# Nanobody mutations against ribosomal RNA small subunit methyltransferase D

The target is ribosomal RNA small subunit methyltransferase D from Actinomycetota, or possibly one domain of it.

Target sequence: MRIVAGQWRGRRIVAPPGRDTRPTSDRVREALFSILGPLDGTAVLDLFAGSGALALEALSRGAARAVLVERAPAALKAIRANLEALGASAEVRARDVRAFVRDASAAGGPYDLVFLDPPYRDAAGLGPALELAPLLADSGRVVSETDRRAPLALPALEVTDERRYGDTMIRIHTLP

Starting nanobody, numbered sequentially along the chain: EVQLVESGGGLVQAGGSLRLSCVASGITISNYLMAWYRQPPGNERDWVATINKDYTRYADSVKGRFTVSRDNAKNTLYLQMNSLEPEDTATYYCWDNKHNIWGQGTLVTVSS

Co-folded model of the target and the binder:
């Protein structure tokens, strides 16, 4: 897969072997970031970061900082390899996402943009367990990427945009 | 309807200062993420500065010379530009993250 735009446009990134998560396609990332608009100077959180593709795209497009949360050893290895290859700086938290979110005071917020791209196997029941509102800046946006048959609803947030790309549902959630 | 209207552009000699204003209507800008961008003649739009409740950030090319701020009572975003250089010549735009809305722009020309 490749970074679509920004300072690393066209640079290759590696995905972890053994697909617990399906990587977001280059085309879906292009469409998503077009909807999001400029990211210069923003703080970004990537929950279930995988290869780090979403956070790296945001950094490429000018995000000021990114925090990547991932627990899988193969994914962590891919994230660190990708950061090194790009000369990119980001905080990598080797943590369970639910535990990370529960410890909001240590989560390093507030965030302007949060990616939530769980492995499809792990998506069931996840939404009610994630209280993301305390991590968000006032204009913060949560982007969830799920199977179109199992979209996420999140406590204390409302869906303000919804798009379907094949079997994938993307929702944008904001504070009411 | 949400609108952003920039003003304060003009002609200034190198080394001079200007303050740009961006008045918002249809929204309350307090604590929202907002930014300044600029488009030099014949070039792509470049990021200048970002502000939210918790921080300000600047492009390297303007750091130390430009200051972004806001006045919530006037619903207005500001860009104070000091030590202007000819390379700062551009149309300056404000941008609102929440609605992905741009102003019409205000032209700044810096003569040597």

All structures and effects described here come from computational prediction, and none was measured.

## 1. Serine 30 to arginine and tyrosine 32 to asparagine

The first mutant changed two residues in the nanobody's CDR1 loop, serine 30 to arginine and tyrosine 32 to asparagine. Ser30 had no lasting contact with the target, and Tyr32 only grazed the target's Ser139.

The pair was predicted to boost binding, and both mutations were kept. Arg30 remained out of steady contact, while Asn32 brushed Ser139 as the tyrosine had. The contacts do not explain the gain, and neither mutation can be credited alone.

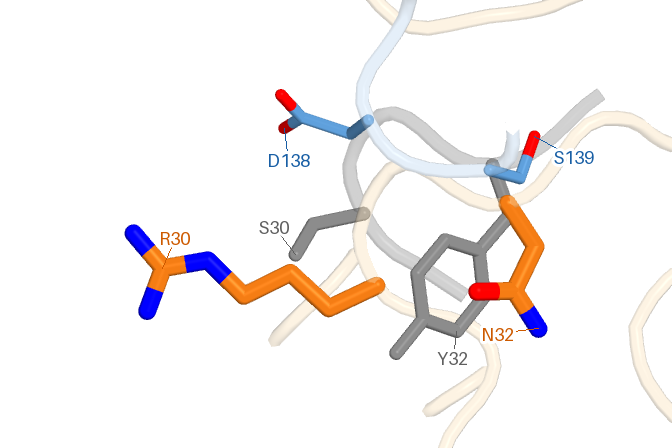
Serine 30 to arginine and tyrosine 32 to asparagine near the target's Asp138 and Ser139, with old side chains in gray, new ones in orange and target residues in blue. In every panel, a dashed line is a polar contact in that particular model; a bond that most other predictions lack is treated as absent in the text.

## 2. Leucine 33 to tyrosine

In CDR1, leucine 33 was changed to tyrosine. The leucine packed against the target's Asp112, and its backbone formed a hydrogen bond with the target's Ser139.

The modelled interaction got much weaker, so leucine stayed. The mutant could not be placed reliably on the target, leaving no new contacts to inspect. A bulky ring may fit poorly in the space leucine occupied.

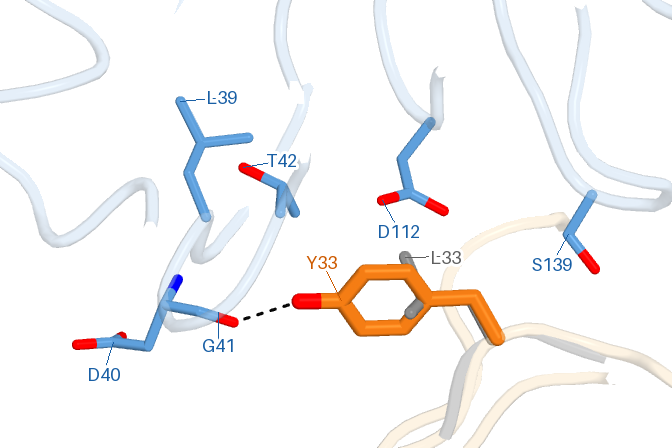
Leucine 33 to tyrosine, with target residues including Asp40, Thr42, Asp112 and Ser139.

## 3. Tyrosine 55 to asparagine

This mutant changed tyrosine 55 to asparagine in CDR2. In the best design so far, the tyrosine was hydrogen bonded to the target's Asp112.

Predicted binding weakened sharply, and the mutation was dropped. No trustworthy arrangement of the complex emerged. Asparagine can form hydrogen bonds, but it is much shorter than tyrosine and probably could not reach the same partner.

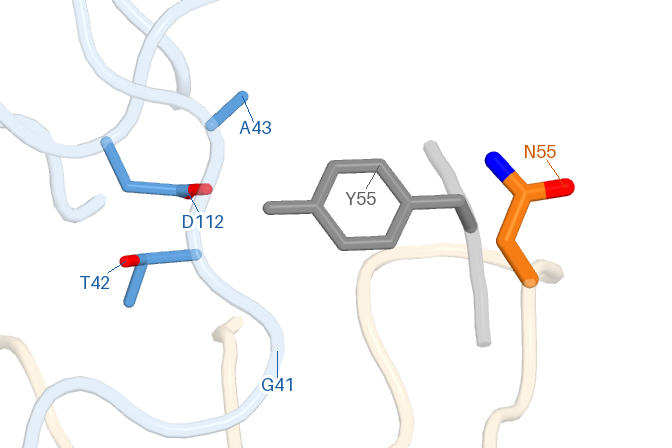
Tyrosine 55 to asparagine beside the target's Gly41, Thr42, Ala43 and Asp112.

## 4. Tyrosine 55 to aspartate

The same CDR2 residue, with its hydrogen bond to the target's Asp112, was next changed from tyrosine 55 to aspartate.

This was predicted to diminish binding greatly and was discarded. The way the proteins would meet was again uncertain. Aspartate shares asparagine's short reach, and its negative charge would be expected to repel Asp112 as well.

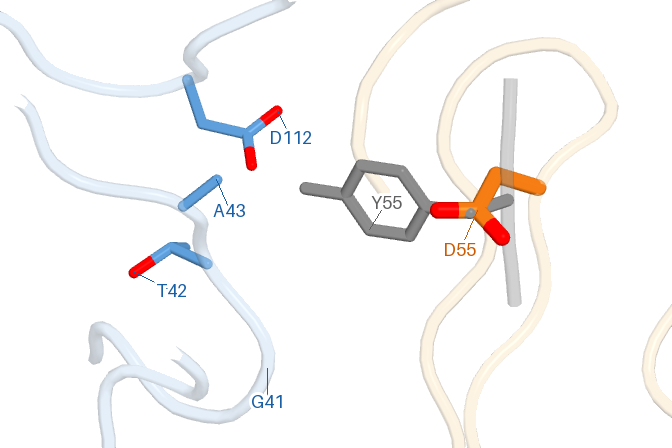
Tyrosine 55 to aspartate, shown with the target's Gly41, Thr42, Ala43 and Asp112.

## 5. Histidine 99 to arginine

In CDR3, histidine 99 was changed to arginine. The histidine made no persistent contact with the target.

The modelled interaction got stronger, and Arg99 joined Arg30 and Asn32 in the best design so far. The arginine found no steady partner either, so direct contacts do not account for the improvement.

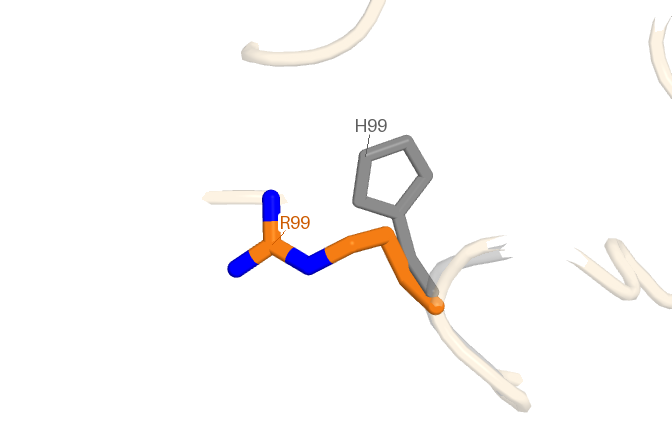
Histidine 99 to arginine, with no target residue near enough to be drawn.

## 6. Tyrosine 55 to methionine and arginine 57 to tyrosine

Two CDR2 mutations came together, tyrosine 55 to methionine and arginine 57 to tyrosine. Tyr55 was hydrogen bonded to the target's Asp112. Arg57 bonded to the backbone of the target's Gly41, packed against Gly41 and Ala64, and lay near the like charge of the target's Arg65.

The combination was predicted to weaken binding severely, and neither mutation was kept. Met55 had no stable contact, while Tyr57 retained the packing but lost the hydrogen bond. The nanobody shifted, lifting its Trp47 off Gly41. Its Asn32 now packed against the target's Ser139, and its Asn97 bonded to the Ser139 backbone and to Arg141. These gains and the removal of a possible charge repulsion apparently could not offset the lost CDR2 bonds, although each mutation's share is unknown.

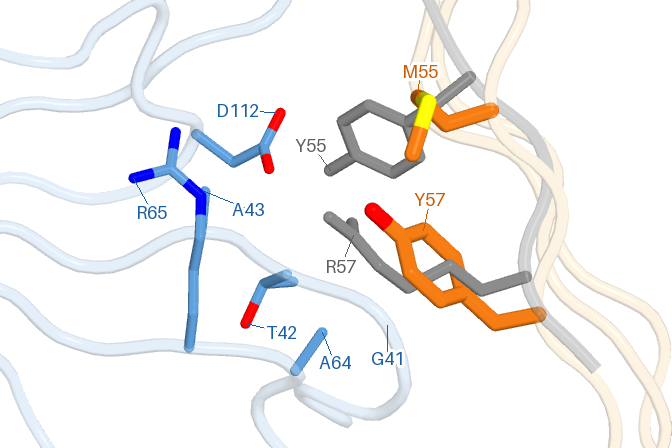
Tyrosine 55 to methionine and arginine 57 to tyrosine near the target's Gly41, Ala64, Arg65 and Asp112.

## 7. Tyrosine 55 to lysine

Here tyrosine 55 was changed to lysine, placing a positive side chain at the position that hydrogen bonded to the target's acidic Asp112.

A large loss of binding was predicted, and tyrosine remained. Lys55 formed no salt bridge or other lasting contact. The nanobody moved, and its Trp47, Thr50 and Arg57 all lost interactions with the target's Gly41. Meanwhile its Asn32 and Lys98 gained packing against the target's Ser139, and its Asn100 bonded to the backbone of Ile35. Opposite charge was not enough, perhaps because a flexible chain cannot position a hydrogen bond donor as a rigid ring does.

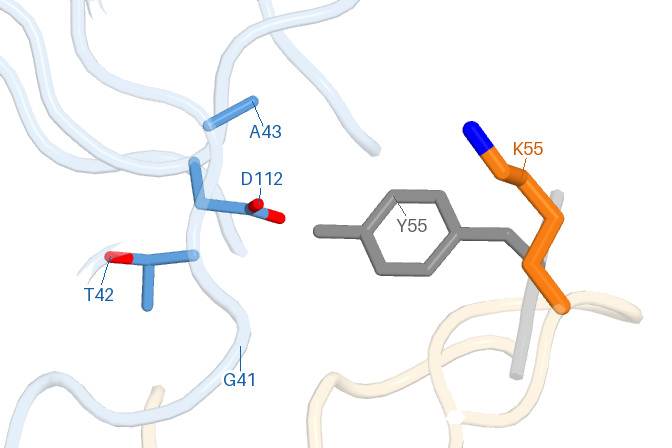
Tyrosine 55 to lysine next to the target's Gly41, Thr42, Ala43 and Asp112.

## 8. Asparagine 31 to phenylalanine

In CDR1, asparagine 31 was changed to phenylalanine. The asparagine both packed against the target's Asp138 and formed a hydrogen bond with it.

Predicted binding was essentially unchanged, and the mutation was not carried forward. Phe31 kept the packing without the hydrogen bond. That bond may contribute little, or the ring's broader surface may have made up for it.

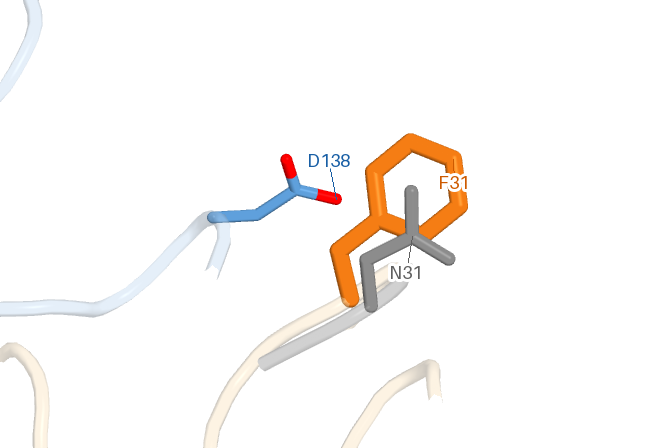
Asparagine 31 to phenylalanine beside the target's Asp138.

## 9. Asparagine 97 to phenylalanine

This mutant changed asparagine 97 to phenylalanine in CDR3. The asparagine made only glancing contact with the target's Ser139 and Arg141.

The mutation was predicted to strengthen binding, and Phe97 became part of the best design so far. It packed against the target's Thr42, Asp112 and Arg141, and its backbone formed a hydrogen bond with Arg141. Nearby nanobody residues also gained packing, Trp95 against the target's Gly37 and Lys98 against Ser139 and Thr174. The ring probably filled space that asparagine had left open and helped CDR3 settle onto the target. Aromatic rings also pair well with the flat, positively charged end of arginine.

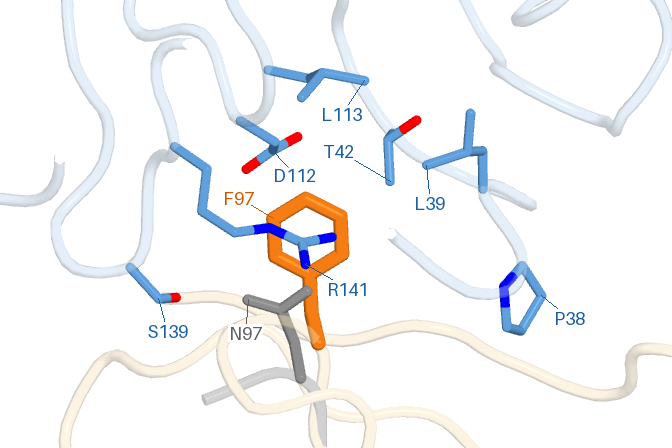
Asparagine 97 to phenylalanine among target residues including Thr42, Asp112, Ser139 and Arg141.

## 10. Phenylalanine 97 to leucine

Next, phenylalanine 97 was changed to leucine. The CDR3 phenylalanine packed against the target's Thr42, Asp112 and Arg141, with a backbone hydrogen bond to Arg141.

The modelled interaction became far weaker, so Phe97 was retained. Leu97 kept only the packing against Arg141. The nanobody's Lys98 also lost contact with the target's Thr174, as did its Asp54 with Pro110. Together with the asparagine comparison, this suggests that the site rewards a large, flat ring and that hydrophobicity alone is insufficient.

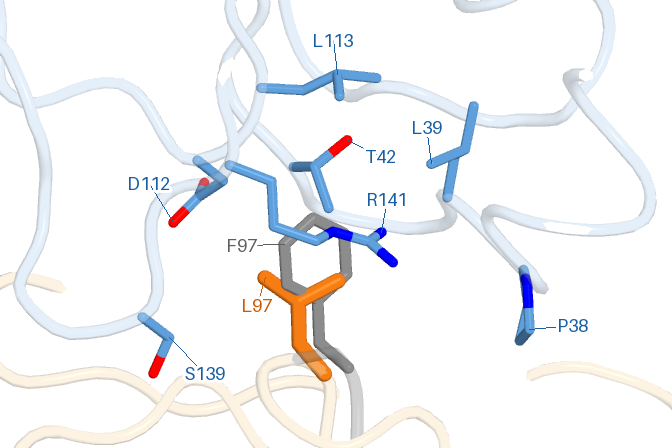
Phenylalanine 97 to leucine, with target residues including Thr42, Asp112 and Arg141.

## 11. Leucine 33 to tyrosine alongside Phe97 and Arg99

The CDR1 mutation of leucine 33 to tyrosine was repeated, now in a nanobody carrying Phe97 and Arg99. Leu33 still packed against the target's Asp112 and bonded through its backbone to Ser139.

Binding was predicted to diminish steeply, and the mutant was set aside. This time the contacts could be examined. Tyr33 kept leucine's interactions, added packing against the target's Thr42 and bonded to the backbone of Asp40, while the nanobody's Phe97 gained packing against Ser139. However, the nanobody's Thr50 lost its own bond to the Asp40 backbone, and both Thr50 and Trp47 came off the target's Gly41. The larger side chain seems to have made its contacts at its neighbors' expense.

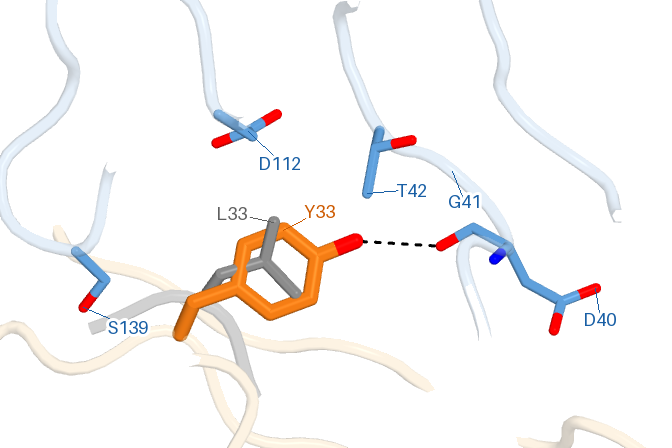
Leucine 33 to tyrosine near the target's Asp40, Gly41, Thr42, Asp112 and Ser139.

## 12. Leucine 33 to glycine

Changing leucine 33 to glycine removed the side chain from the CDR1 residue that packed against the target's Asp112 and bonded to Ser139.

Predicted binding weakened greatly, and leucine was kept. The backbone bond to Ser139 survived, but the Asp112 packing vanished and the nanobody's Thr50 lost contact with the target's Gly41. The nanobody's Lys53 gained a salt bridge with the target's Asp138, and its Lys98 bonded to the backbone of Leu175, without making up the loss. With tyrosine apparently too large and glycine probably leaving a gap, this position seems to favor a medium-sized side chain.

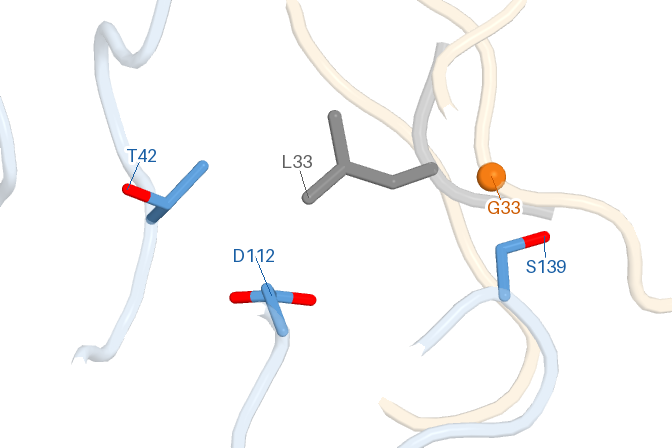
Leucine 33 to glycine beside the target's Thr42, Asp112 and Ser139.

## 13. Tyrosine 55 to phenylalanine

In CDR2, changing tyrosine 55 to phenylalanine kept the ring and removed the hydroxyl. In the best design so far, Tyr55 formed hydrogen bonds with the target's Asp112 and the backbone of Gly41.

The modelled interaction got weaker, though less drastically than with the earlier replacements here, and the mutation was dropped. Phe55 merely skimmed Gly41. The nanobody's Asn52 lost its bond to Asp112, its Trp47 left Gly41, and its Asp54 left the target's Pro110. The ring probably provides part of tyrosine's value, with the hydroxyl securing CDR2 and its neighbors in place.

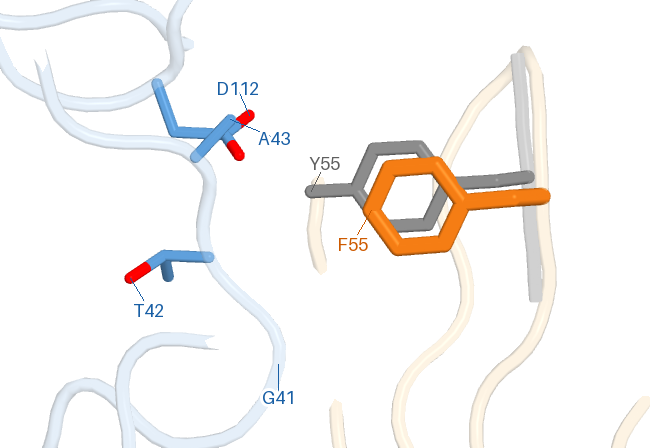
Tyrosine 55 to phenylalanine, shown with the target's Gly41, Thr42, Ala43 and Asp112.

## 14. Tyrosine 55 to phenylalanine and arginine 57 to asparagine

This mutant paired tyrosine 55 to phenylalanine with arginine 57 to asparagine. Both original CDR2 residues bonded to the backbone of the target's Gly41. Tyr55 also bonded to Asp112, and Arg57 packed against Gly41 and Ala64.

The pair was predicted to weaken binding and was not adopted. Phe55 only brushed Gly41, and Asn57 made only faint contact with Gly41 and Ala64. The nanobody's Trp47 and Thr50 lost their Gly41 packing, and its Asn52 lost the bond to Asp112. Phe55 alone had given a broadly similar decline, so Asn57 offered no rescue and showed no clear cost of its own.

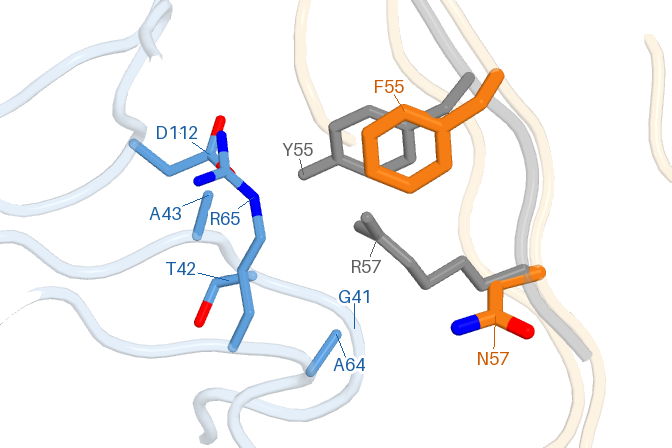
Tyrosine 55 to phenylalanine and arginine 57 to asparagine near the target's Gly41, Ala64, Arg65 and Asp112.

## 15. Threonine 50 to alanine and lysine 53 to tyrosine

In CDR2, threonine 50 was changed to alanine and lysine 53 to tyrosine. Thr50 bonded to the backbone of the target's Asp40 and packed against Gly41, while Lys53 lightly touched the target's Asp138.

Together they were predicted to diminish binding substantially, and both were discarded. Neither new residue held a steady contact. In CDR3, Trp95 lost its packing against the target's Gly37, and Phe97 lost its backbone bond to Arg141. Removing threonine's hydroxyl is a plausible cause, but the loss of a positive charge near Asp138 may also have mattered, and the two were not tested separately.

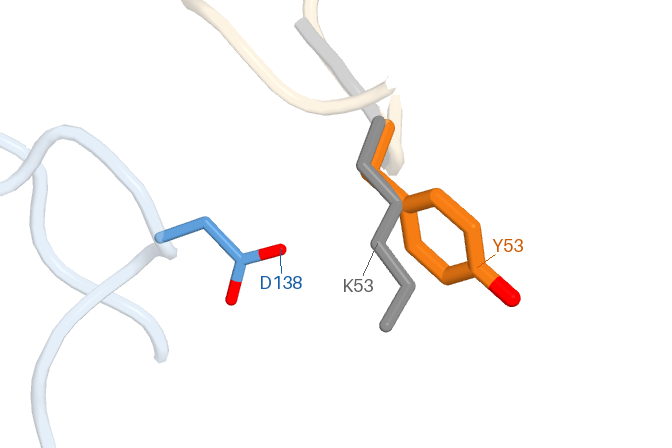
Lysine 53 to tyrosine beside the target's Asp138.

## The best design and what the target favors

The best design overall was mutant 9, which carried serine 30 to arginine, tyrosine 32 to asparagine, histidine 99 to arginine and asparagine 97 to phenylalanine. It was predicted to bind far more strongly than the starting nanobody, with moderate confidence in the modelled interface.

Its sequence: EVQLVESGGGLVQAGGSLRLSCVASGITIRNNLMAWYRQPPGNERDWVATINKDYTRYADSVKGRFTVSRDNAKNTLYLQMNSLEPEDTATYYCWDFKRNIWGQGTLVTVSS

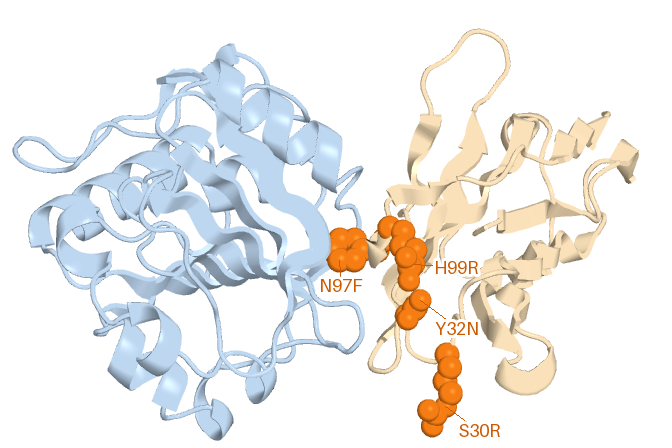
The whole final complex, with the target in pale blue, the nanobody in pale orange and the side chains that differ from the start as orange spheres.

The predictions favored a binder that surrounds the target's Asp112 while holding the loop from Gly37 to Gly41. Around Asp112, they favored a medium-sized hydrophobic leucine at nanobody position 33, a tyrosine with both ring and hydroxyl at 55, and an aromatic ring at 97 that also reaches the target's Thr42 and Arg141. The nanobody's Asn52 supplied a further hydrogen bond to Asp112.

Along the target's loop, the nanobody's Tyr37, Trp47, Trp95 and Trp102 provided aromatic packing, although none was varied. Thr50 and Arg57 bonded to the loop's backbone, but neither was changed alone, so the case for keeping them is less direct. Position 31 accepted either asparagine or phenylalanine. Arg99 and the Arg30 and Asn32 pair were favored for reasons the contacts did not reveal.

The predictions argued against tyrosine or glycine at 33, against leucine at 97, and against every replacement tried at 55, especially those without a ring. They also disfavored new contacts gained while loosening the hold on the target's Asp40 and Gly41.